Interviewer: The surface this binder covers is a long helix at the C-terminal end of a transposase sequence, where leucines, alanines and a methionine lie among polar and charged residues. The binder, a 91-residue minibinder, lays two helices along it.

The target sequence: MPRQRRTFTPEFKLQMVKLYENGKSRAAIAREYDLTPSGLDRWIKNHQETGSFTAKDNRTDAEIELEKLRKENQRLLMENDILKQAALIMGRK

The starting binder: SRRRGLRLLVREVRERMERVARNQREAIRLLARLIKLDEEDDNYDDEDETEEERRRRKRRFRRKRRRIMAEIAEDLRANENLFREGKELLQ

Co-folded model of the target and the binder:
């Protein structure tokens, strides 16, 4: 099955751009967050110039649960990256 | 058996996510401790402290700070492996 169309909140897009600006490579961001490199590059460019972001469909109960777990995993990954940034800031003291 | 396989998969993913959350809570706690440690050092005032006592205090401060930073890094690094494993299970 090919990948279904995905949407992203403006907040998510902004956080990806911030990860990049703080030193995380585009390849690592794309791999870890399941993003296309071209999409990520567009978000980065738009933010440098100004930018924005969203969608859903029909599935079995099992597919719904797995999708929930995928989204939660992405949220935890983002929180982990934020904590790494905080630690870097503290370590420069 | 397919249903059982799916339940095992969901359980494995949730267990890893619970471990990630625990490590993040520990990292947050350690960051708060680091902030407090820095505040205590910044506010330390002892007019009778000798230069040797000051050097020992600063060495203990730096050692403790370094240890806390290492624990934070380890928690967050451990989470990177858990994220990879969880992502592979979800494929």
């Amino acid at each position: 099955m090919p990948r279904q169309r995905r949407t992203f909140t403006p907040e998510f897009k902004l956080q990806m751009v911030k990860l990049y600006e703080n030193g995380k490579s585009r390849a690592a961001i794309a791999r870890e967050y399941d993003l296309t490199p071209s999409g990520l590059d567009r978000w980065i460019k738009n933010h440098q110039e100004t930018g924005s972001f969203t969608a859903k469909d029909n599935r079995t109960d099992a597919e719904i649960e797995l999708e929930k777990l995928r989204k939660e995993n992405q949220r935890l990954l983002m929180e982990n990256d934020i904590l790494k940034q905080a630690a870097l800031i503290m370590g420069r003291k | 058996s397919r249903r059982r396989g799916l339940r095992l998969l969901v359980r494995e993913v949730r267990e890893r996510m619970e471990r990630v959350a625990r490590n993040q809570r520990e990292a947050i706690r350690l960051l708060a401790r680091l902030i407090k440690l820095d505040e205590e050092d910044d506010n330390y005032d002892d007019e009778d402290e000798t230069e040797e006592e000051r050097r020992r205090r600063k060495r203990r401060f730096r050692r403790k700070r370094r240890r806390i930073m290492a624990e934070i890094a380890e928690d967050l690094r451990a989470n990177e492996n858990l994220f990879r494993e969880g992502k592979e299970l979800l494929q």

How should I read the comparisons?

Designer: Every structure and outcome here is a computed prediction, and none comes from an assay. Each round is compared with the template, the best design so far. Substitutions are always in the binder, and I label target residues as such.

Interviewer: If R65->Y were built, would it bind better than the starting design?

Designer: Probably not; they are predicted to be even. On helix 2, both side chains hydrogen-bond to the backbone of target M90. Tyrosine trades packing against target K93 for target M90, which binder I35 stops touching, so contacts seem merely redistributed. R65 stays.

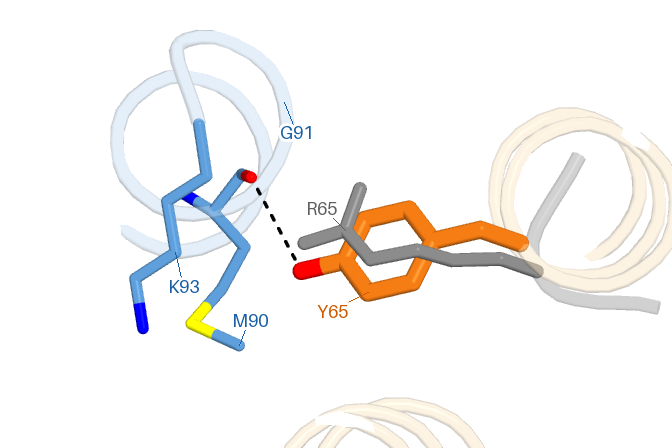
R65->Y, with the old side chain in gray, the new one in orange, and target M90, G91 and K93 in blue. The close-ups each come from a single predicted structure, whose polar contacts are dashed; the text goes by what most predictions agree on, which may be fewer bonds.

Interviewer: Where does R14->Y land relative to the template?

Designer: Below it, in the predictions. R14, on helix 1, forms a salt bridge with target E65, which uncharged tyrosine cannot replace. That may be the cost, but the variant cannot be placed reliably, so its contacts are unknown.

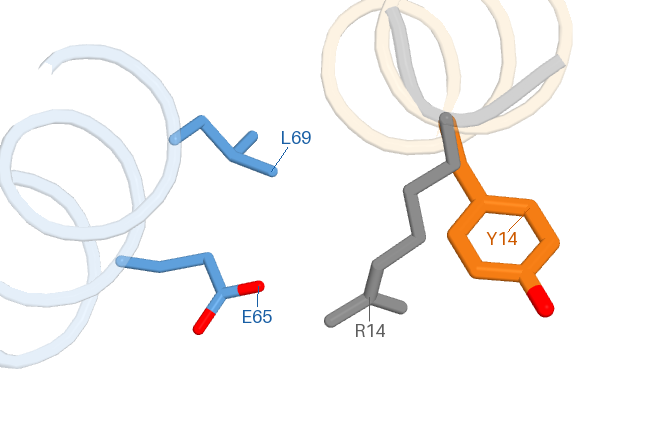
R14->Y near target E65 and L69, with the variant laid onto the earlier pose.

Interviewer: Is A27->I enhancing, neutral or detrimental for affinity?

Designer: Enhancing, as modelled. Alanine at this helix 1 position makes no stable contact, whereas isoleucine reaches target L83. Covering that leucine apparently outweighs two losses: binder Q24's hydrogen bond to target N80, and binder L76's contact with target L83. The template now carries I27.

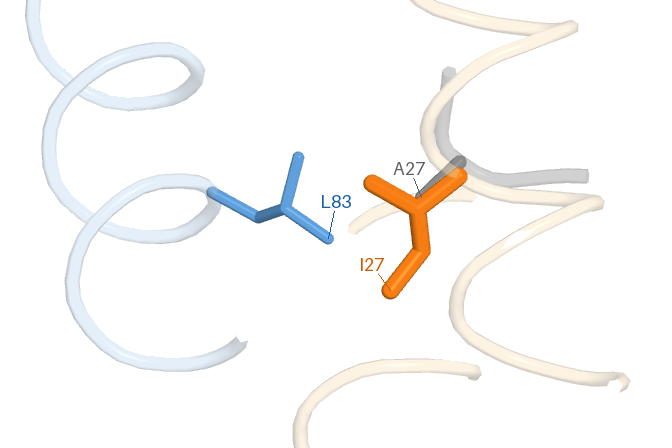
A27->I beside target L83.

Interviewer: What is the expected outcome of L76->E?

Designer: Probably much weaker binding. The binder's L76, on helix 2, rests against target K84. Glutamate only grazes target L83, K84 and A87, and binder N79 loses its hydrogen bond to target N80. Despite the nearby positive charge, this spot seems to need nonpolar packing, which a lysine's long carbon chain can offer.

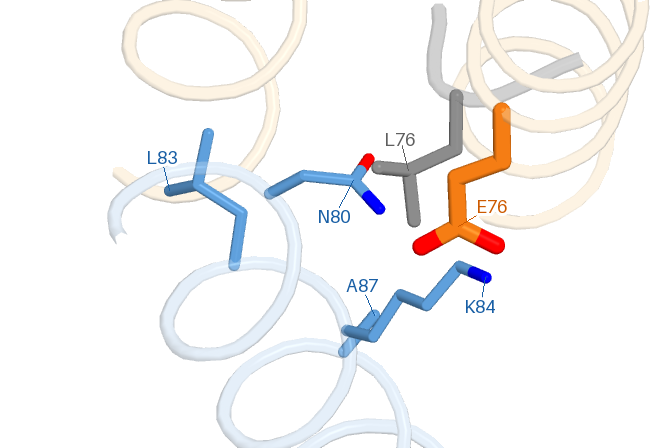
L76->E among target N80, L83, K84 and A87.

Interviewer: Would a V10->L variant beat the template?

Designer: Probably not; the prediction is a tie. V10, on helix 1, touches target E65, and leucine extends to target L66 and L69 as well. The added contacts bring no evident benefit, so valine stays.

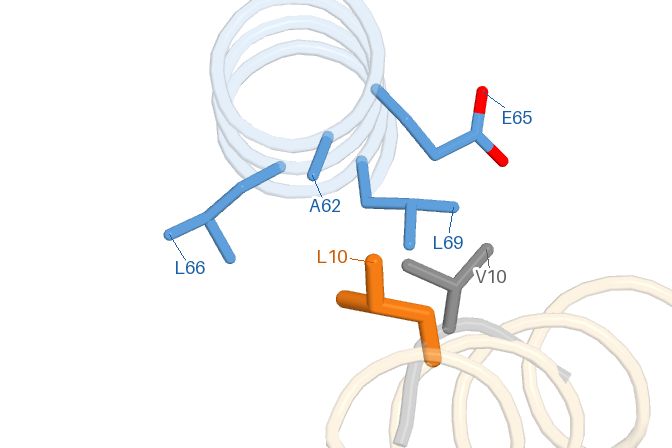
V10->L with target A62, E65, L66 and L69.

Interviewer: Where does I35->A/R65->E land?

Designer: Below the template in predicted binding. Shortening I35 on helix 1 nearly removes its contact with target M90. Glutamate at 65 gives up the hydrogen bond to that methionine's backbone and scarcely reaches target K93. Both plausibly loosen the hold on the target's end, and I cannot divide the blame.

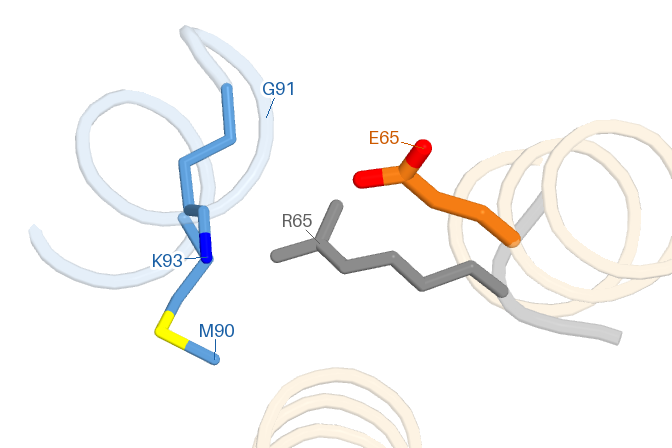
R65->E near target M90, G91 and K93.

Interviewer: How would you classify I28->Y?

Designer: As neutral for computed affinity. I28, on helix 1, lies against target L83. Tyrosine keeps that contact and adds packing and a hydrogen bond with target E79. Such a bond competes with water, which may explain the lack of gain. The template keeps I28.

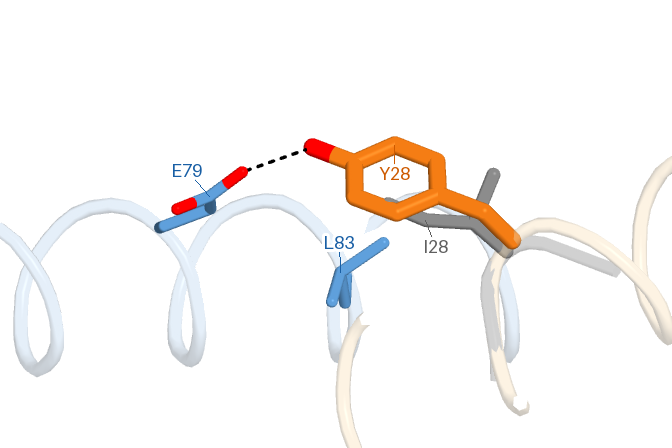
I28->Y with target E79 and L83, the old binder laid onto the new pose.

Interviewer: What do you expect from V10->L/F83->D?

Designer: Greatly diminished binding is the prediction. L10 again reaches target E65, L66 and L69, and was neutral alone, which points to F83->D. On helix 2, the phenylalanine ring spans target L76, L77 and N80, while aspartate retains only target L77. A small charged group is probably a poor cover for those leucines.

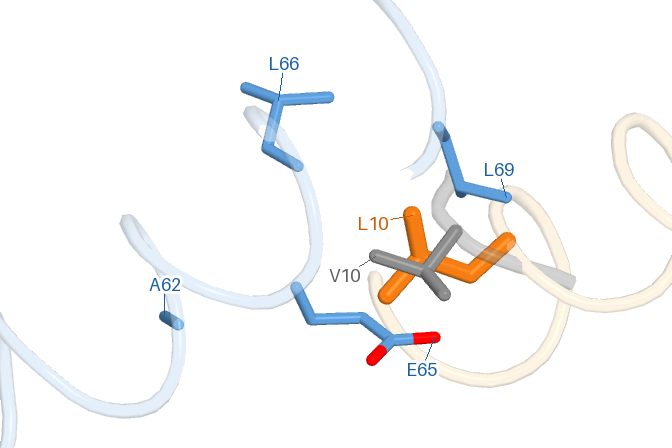
V10->L, one substitution of the pair, with target A62, E65, L66 and L69.

Interviewer: If D38->Y were made, would it outdo the template?

Designer: Probably not; it is predicted to fall short. In this template D38, on helix 1, only brushes target M90 and K93. Tyrosine packs against target M90 and hydrogen-bonds to its backbone, while binder R65 loses its own bond there. Binder L31 gains contact with target A87, but displacing R65's bond, or removing a negative charge near target K93, may cost more.

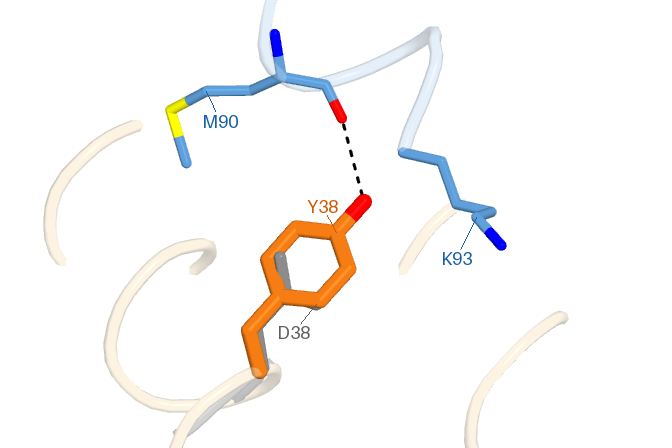
D38->Y with target M90 and K93, the old binder laid onto the new pose.

Interviewer: Where does L9->N/V20->I stand against the template?

Designer: Above it, by prediction, so both helix 1 substitutions carry forward. Asparagine gives up L9's contact with target L66. Isoleucine sits against target L76 as valine does, with one more carbon, and binder Q24 regains its hydrogen bond to target N80. A snugger fit at 20 is plausible, but neither substitution is seen alone.

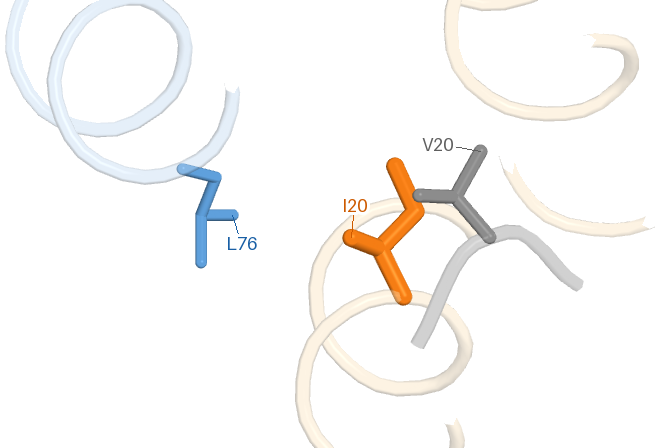
V20->I beside target L76.

Interviewer: Is L90->F enhancing, neutral or detrimental?

Designer: Neutral, as computed. L90, at the end of helix 2, contacts target L66 and R70 and makes a backbone hydrogen bond to the latter. Phenylalanine keeps all this and adds target L69 and N73. However, binder V10 loses target L69 and binder Q24 loses its bond to target N80, perhaps cancelling the gain. L90 stays.

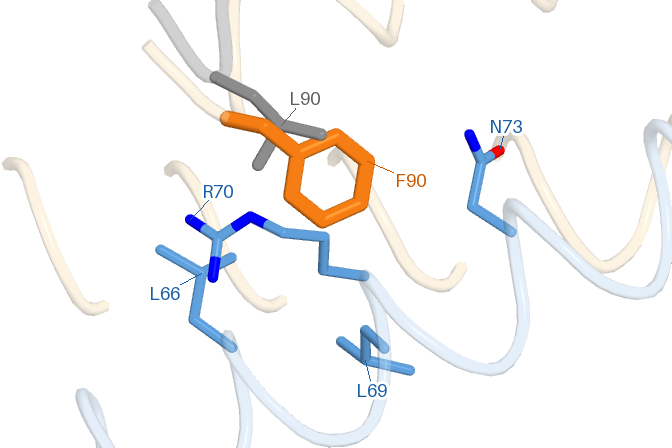
L90->F among target L66, L69, R70 and N73.

Interviewer: What outcome is expected for R3->S?

Designer: Probably unchanged binding. Neither side chain, at the start of helix 1, makes lasting contact with the target, so there seems little to gain or lose. The template is unchanged.

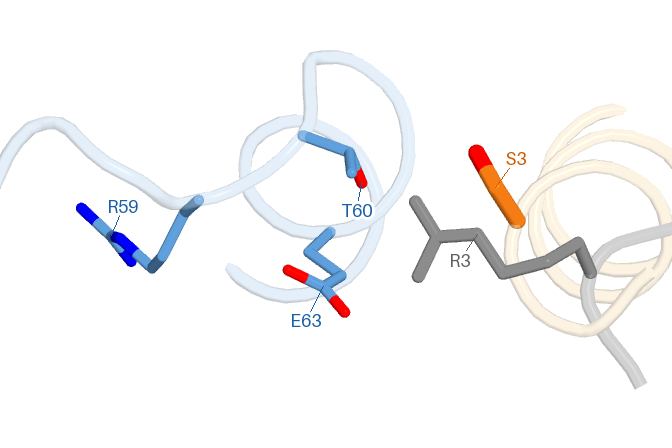
R3->S with target R59, T60 and E63.

Interviewer: Would D38->W/M69->I bind better than the template?

Designer: Probably not; it is predicted to fall far short. Tryptophan leans on target K93, which aspartate only skims, and position 69 on helix 2 touches target G91 either way. Binder R65 gains a hydrogen bond to the backbone of target K93, while binder Q24 loses its bond to target N80. These contacts don't explain so large a drop, and either substitution could be responsible.

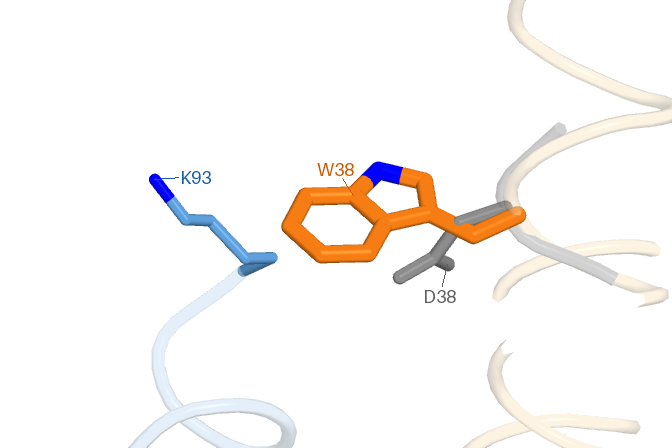
D38->W beside target K93, the old binder laid onto the new pose.

Interviewer: Where does E80->Y/L90->R land?

Designer: Below the template, as modelled. On helix 2, tyrosine loses E80's salt bridge with target K84 and finds no stable partner. Arginine loses L90's contacts with target L66 and R70 and ends up near target R6, another positive charge. Repulsion and lost packing could both matter, though the pair leaves the cause open.

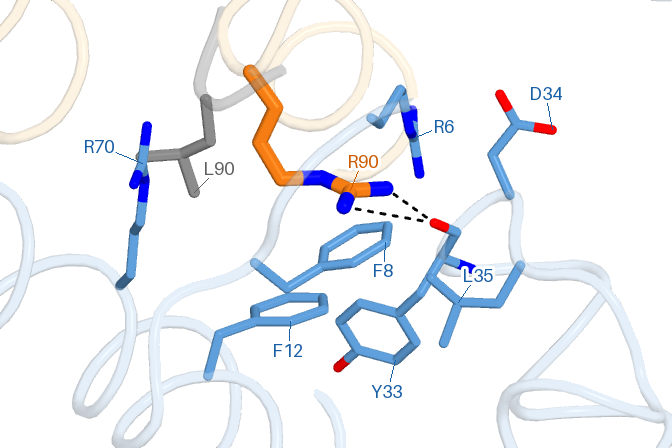
L90->R with target residues including R6, Y33 and R70, the old binder laid onto the new pose.

Interviewer: How would you classify Q24->Y?

Designer: As strongly detrimental to predicted affinity. Q24, midway along helix 1, hydrogen-bonds to target N80 and the backbone of target L76, and fits against target E79, N80 and L83. A bulky ring probably cannot reproduce what that slim amide does, although the variant has no dependable pose to confirm it.

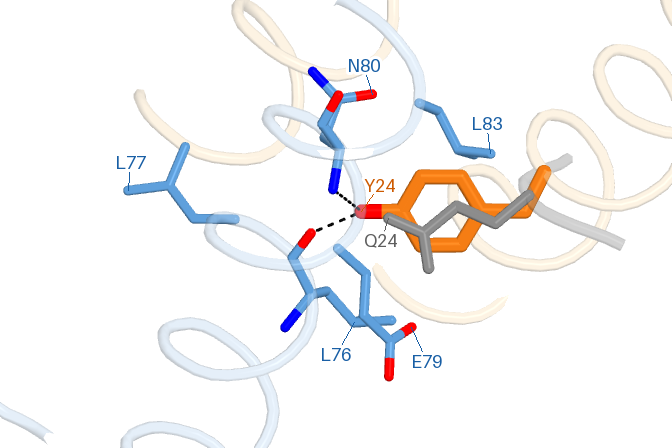
Q24->Y among target L76, L77, E79, N80 and L83.

Interviewer: What should we expect of E80->S?

Designer: Binding is predicted to stay about the same, so E80 remains. Serine drops the salt bridge with target K84 and makes no steady contact, which suggests the bridge is dispensable. That shifts suspicion in E80->Y/L90->R toward the arginine, though tyrosine at 80 could carry its own cost.

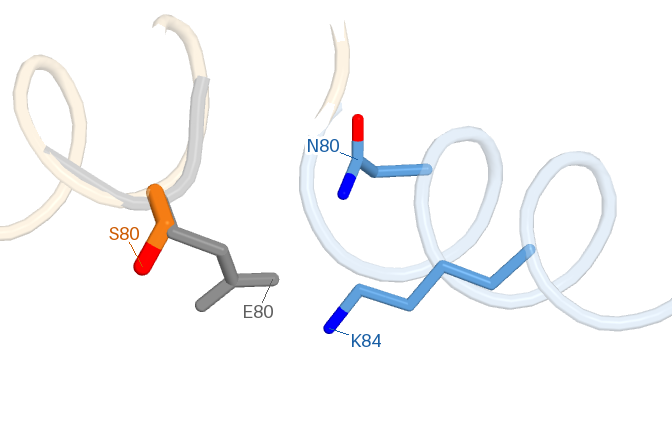
E80->S near target N80 and K84.

Interviewer: If Q24->K/D38->L were built, would it beat the template?

Designer: Probably not; its predicted binding is far weaker. Lysine forms a salt bridge with target E79 and still touches target L83, but loses glutamine's hydrogen bonds. Leucine settles against target M90 and K93. Other contacts rearrange: binder I28 leaves target L83, binder L31 shifts from target A86 to A87, and binder R65's bond moves from the backbone of target M90 to that of K93. Both positions also suffer when changed singly to tyrosine, so both may contribute.

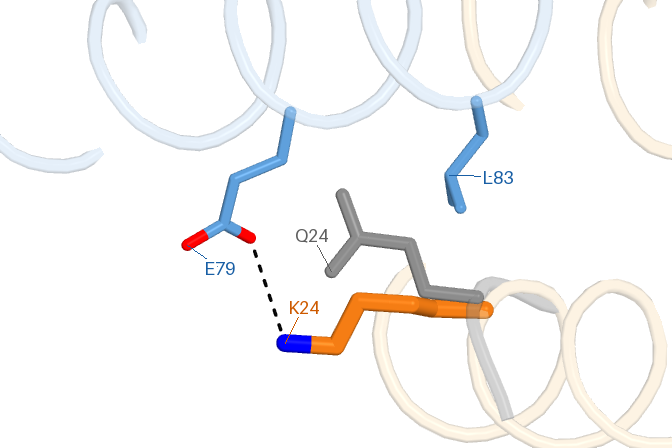
Q24->K with target E79 and L83, the old binder laid onto the new pose.

Interviewer: Where does I27->M come out?

Designer: On par, by prediction. Methionine covers target L83 as isoleucine does, although binder V10 loses touch with target E65. Either nonpolar side chain seems long enough to reach where alanine cannot. I27 stays.

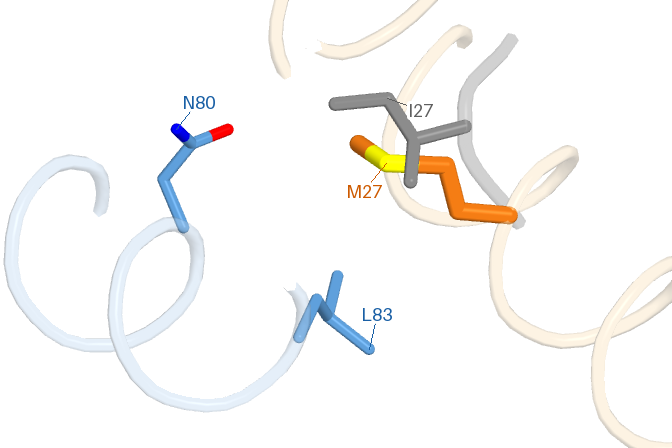
I27->M with target N80 and L83.

Interviewer: Is M17->N enhancing, neutral or detrimental?

Designer: Enhancing, in the predictions, and it joins the template. M17, on helix 1, lies against target L69, E72, N73 and L76. Asparagine keeps packing against the last three and hydrogen-bonds to target N73 and the backbone of target L69. Binder L6 gains target E63 and binder L90 gains target N73, while binder V10 loses target L69. A short amide apparently suits this polar spot between leucines.

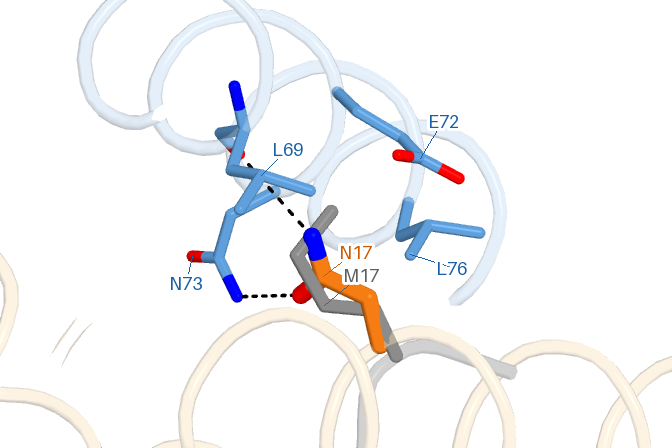
M17->N among target L69, E72, N73 and L76.

Interviewer: Which design is best overall?

Designer: The one carrying L9->N/M17->N/V20->I/A27->I. It ranks far above the start in predicted binding, and its interface is modelled with confidence.

Its sequence: SRRRGLRLNVREVRERNERIARNQREIIRLLARLIKLDEEDDNYDDEDETEEERRRRKRRFRRKRRRIMAEIAEDLRANENLFREGKELLQ

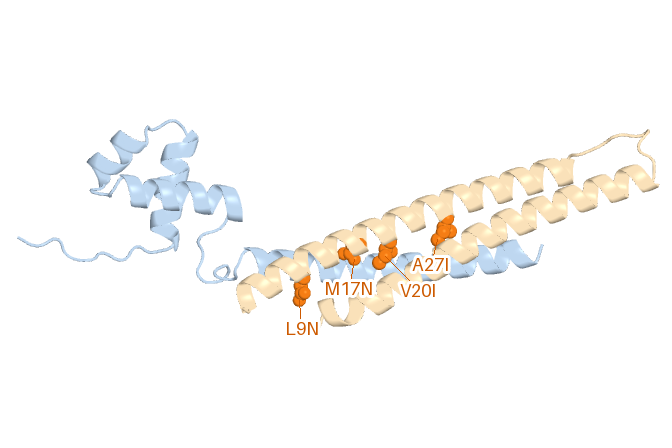
The whole final complex, with the target in pale blue, the binder in pale orange, and side chains that differ from the start as orange spheres.

Interviewer: What does this target want from a binder?

Designer: The predictions favor nonpolar cover along its helix: F83 over target L76 and L77, the binder's L76 against target K84, and isoleucine or methionine at 27 against target L83. I20 is favored too, though only seen together with N9. Where the target presents asparagines, they favor amides, with N17 bonding to target N73, and Q24 and N79 to target N80.

Toward the ends, they favor keeping R14 opposite target E65, L90 by target R70, and I35 and the small, acidic D38 around target M90 and K93. Position 65 can be arginine or tyrosine, both of which bond to the target's backbone. Serine is tolerated at 3 and 80, while larger side chains at 10 and 28, or phenylalanine at 90, add contacts without predicted gain.

The predictions argue against acids at 76 and 83, tyrosine at 14, bulk at 38, and trading away the hydrogen bonds of Q24.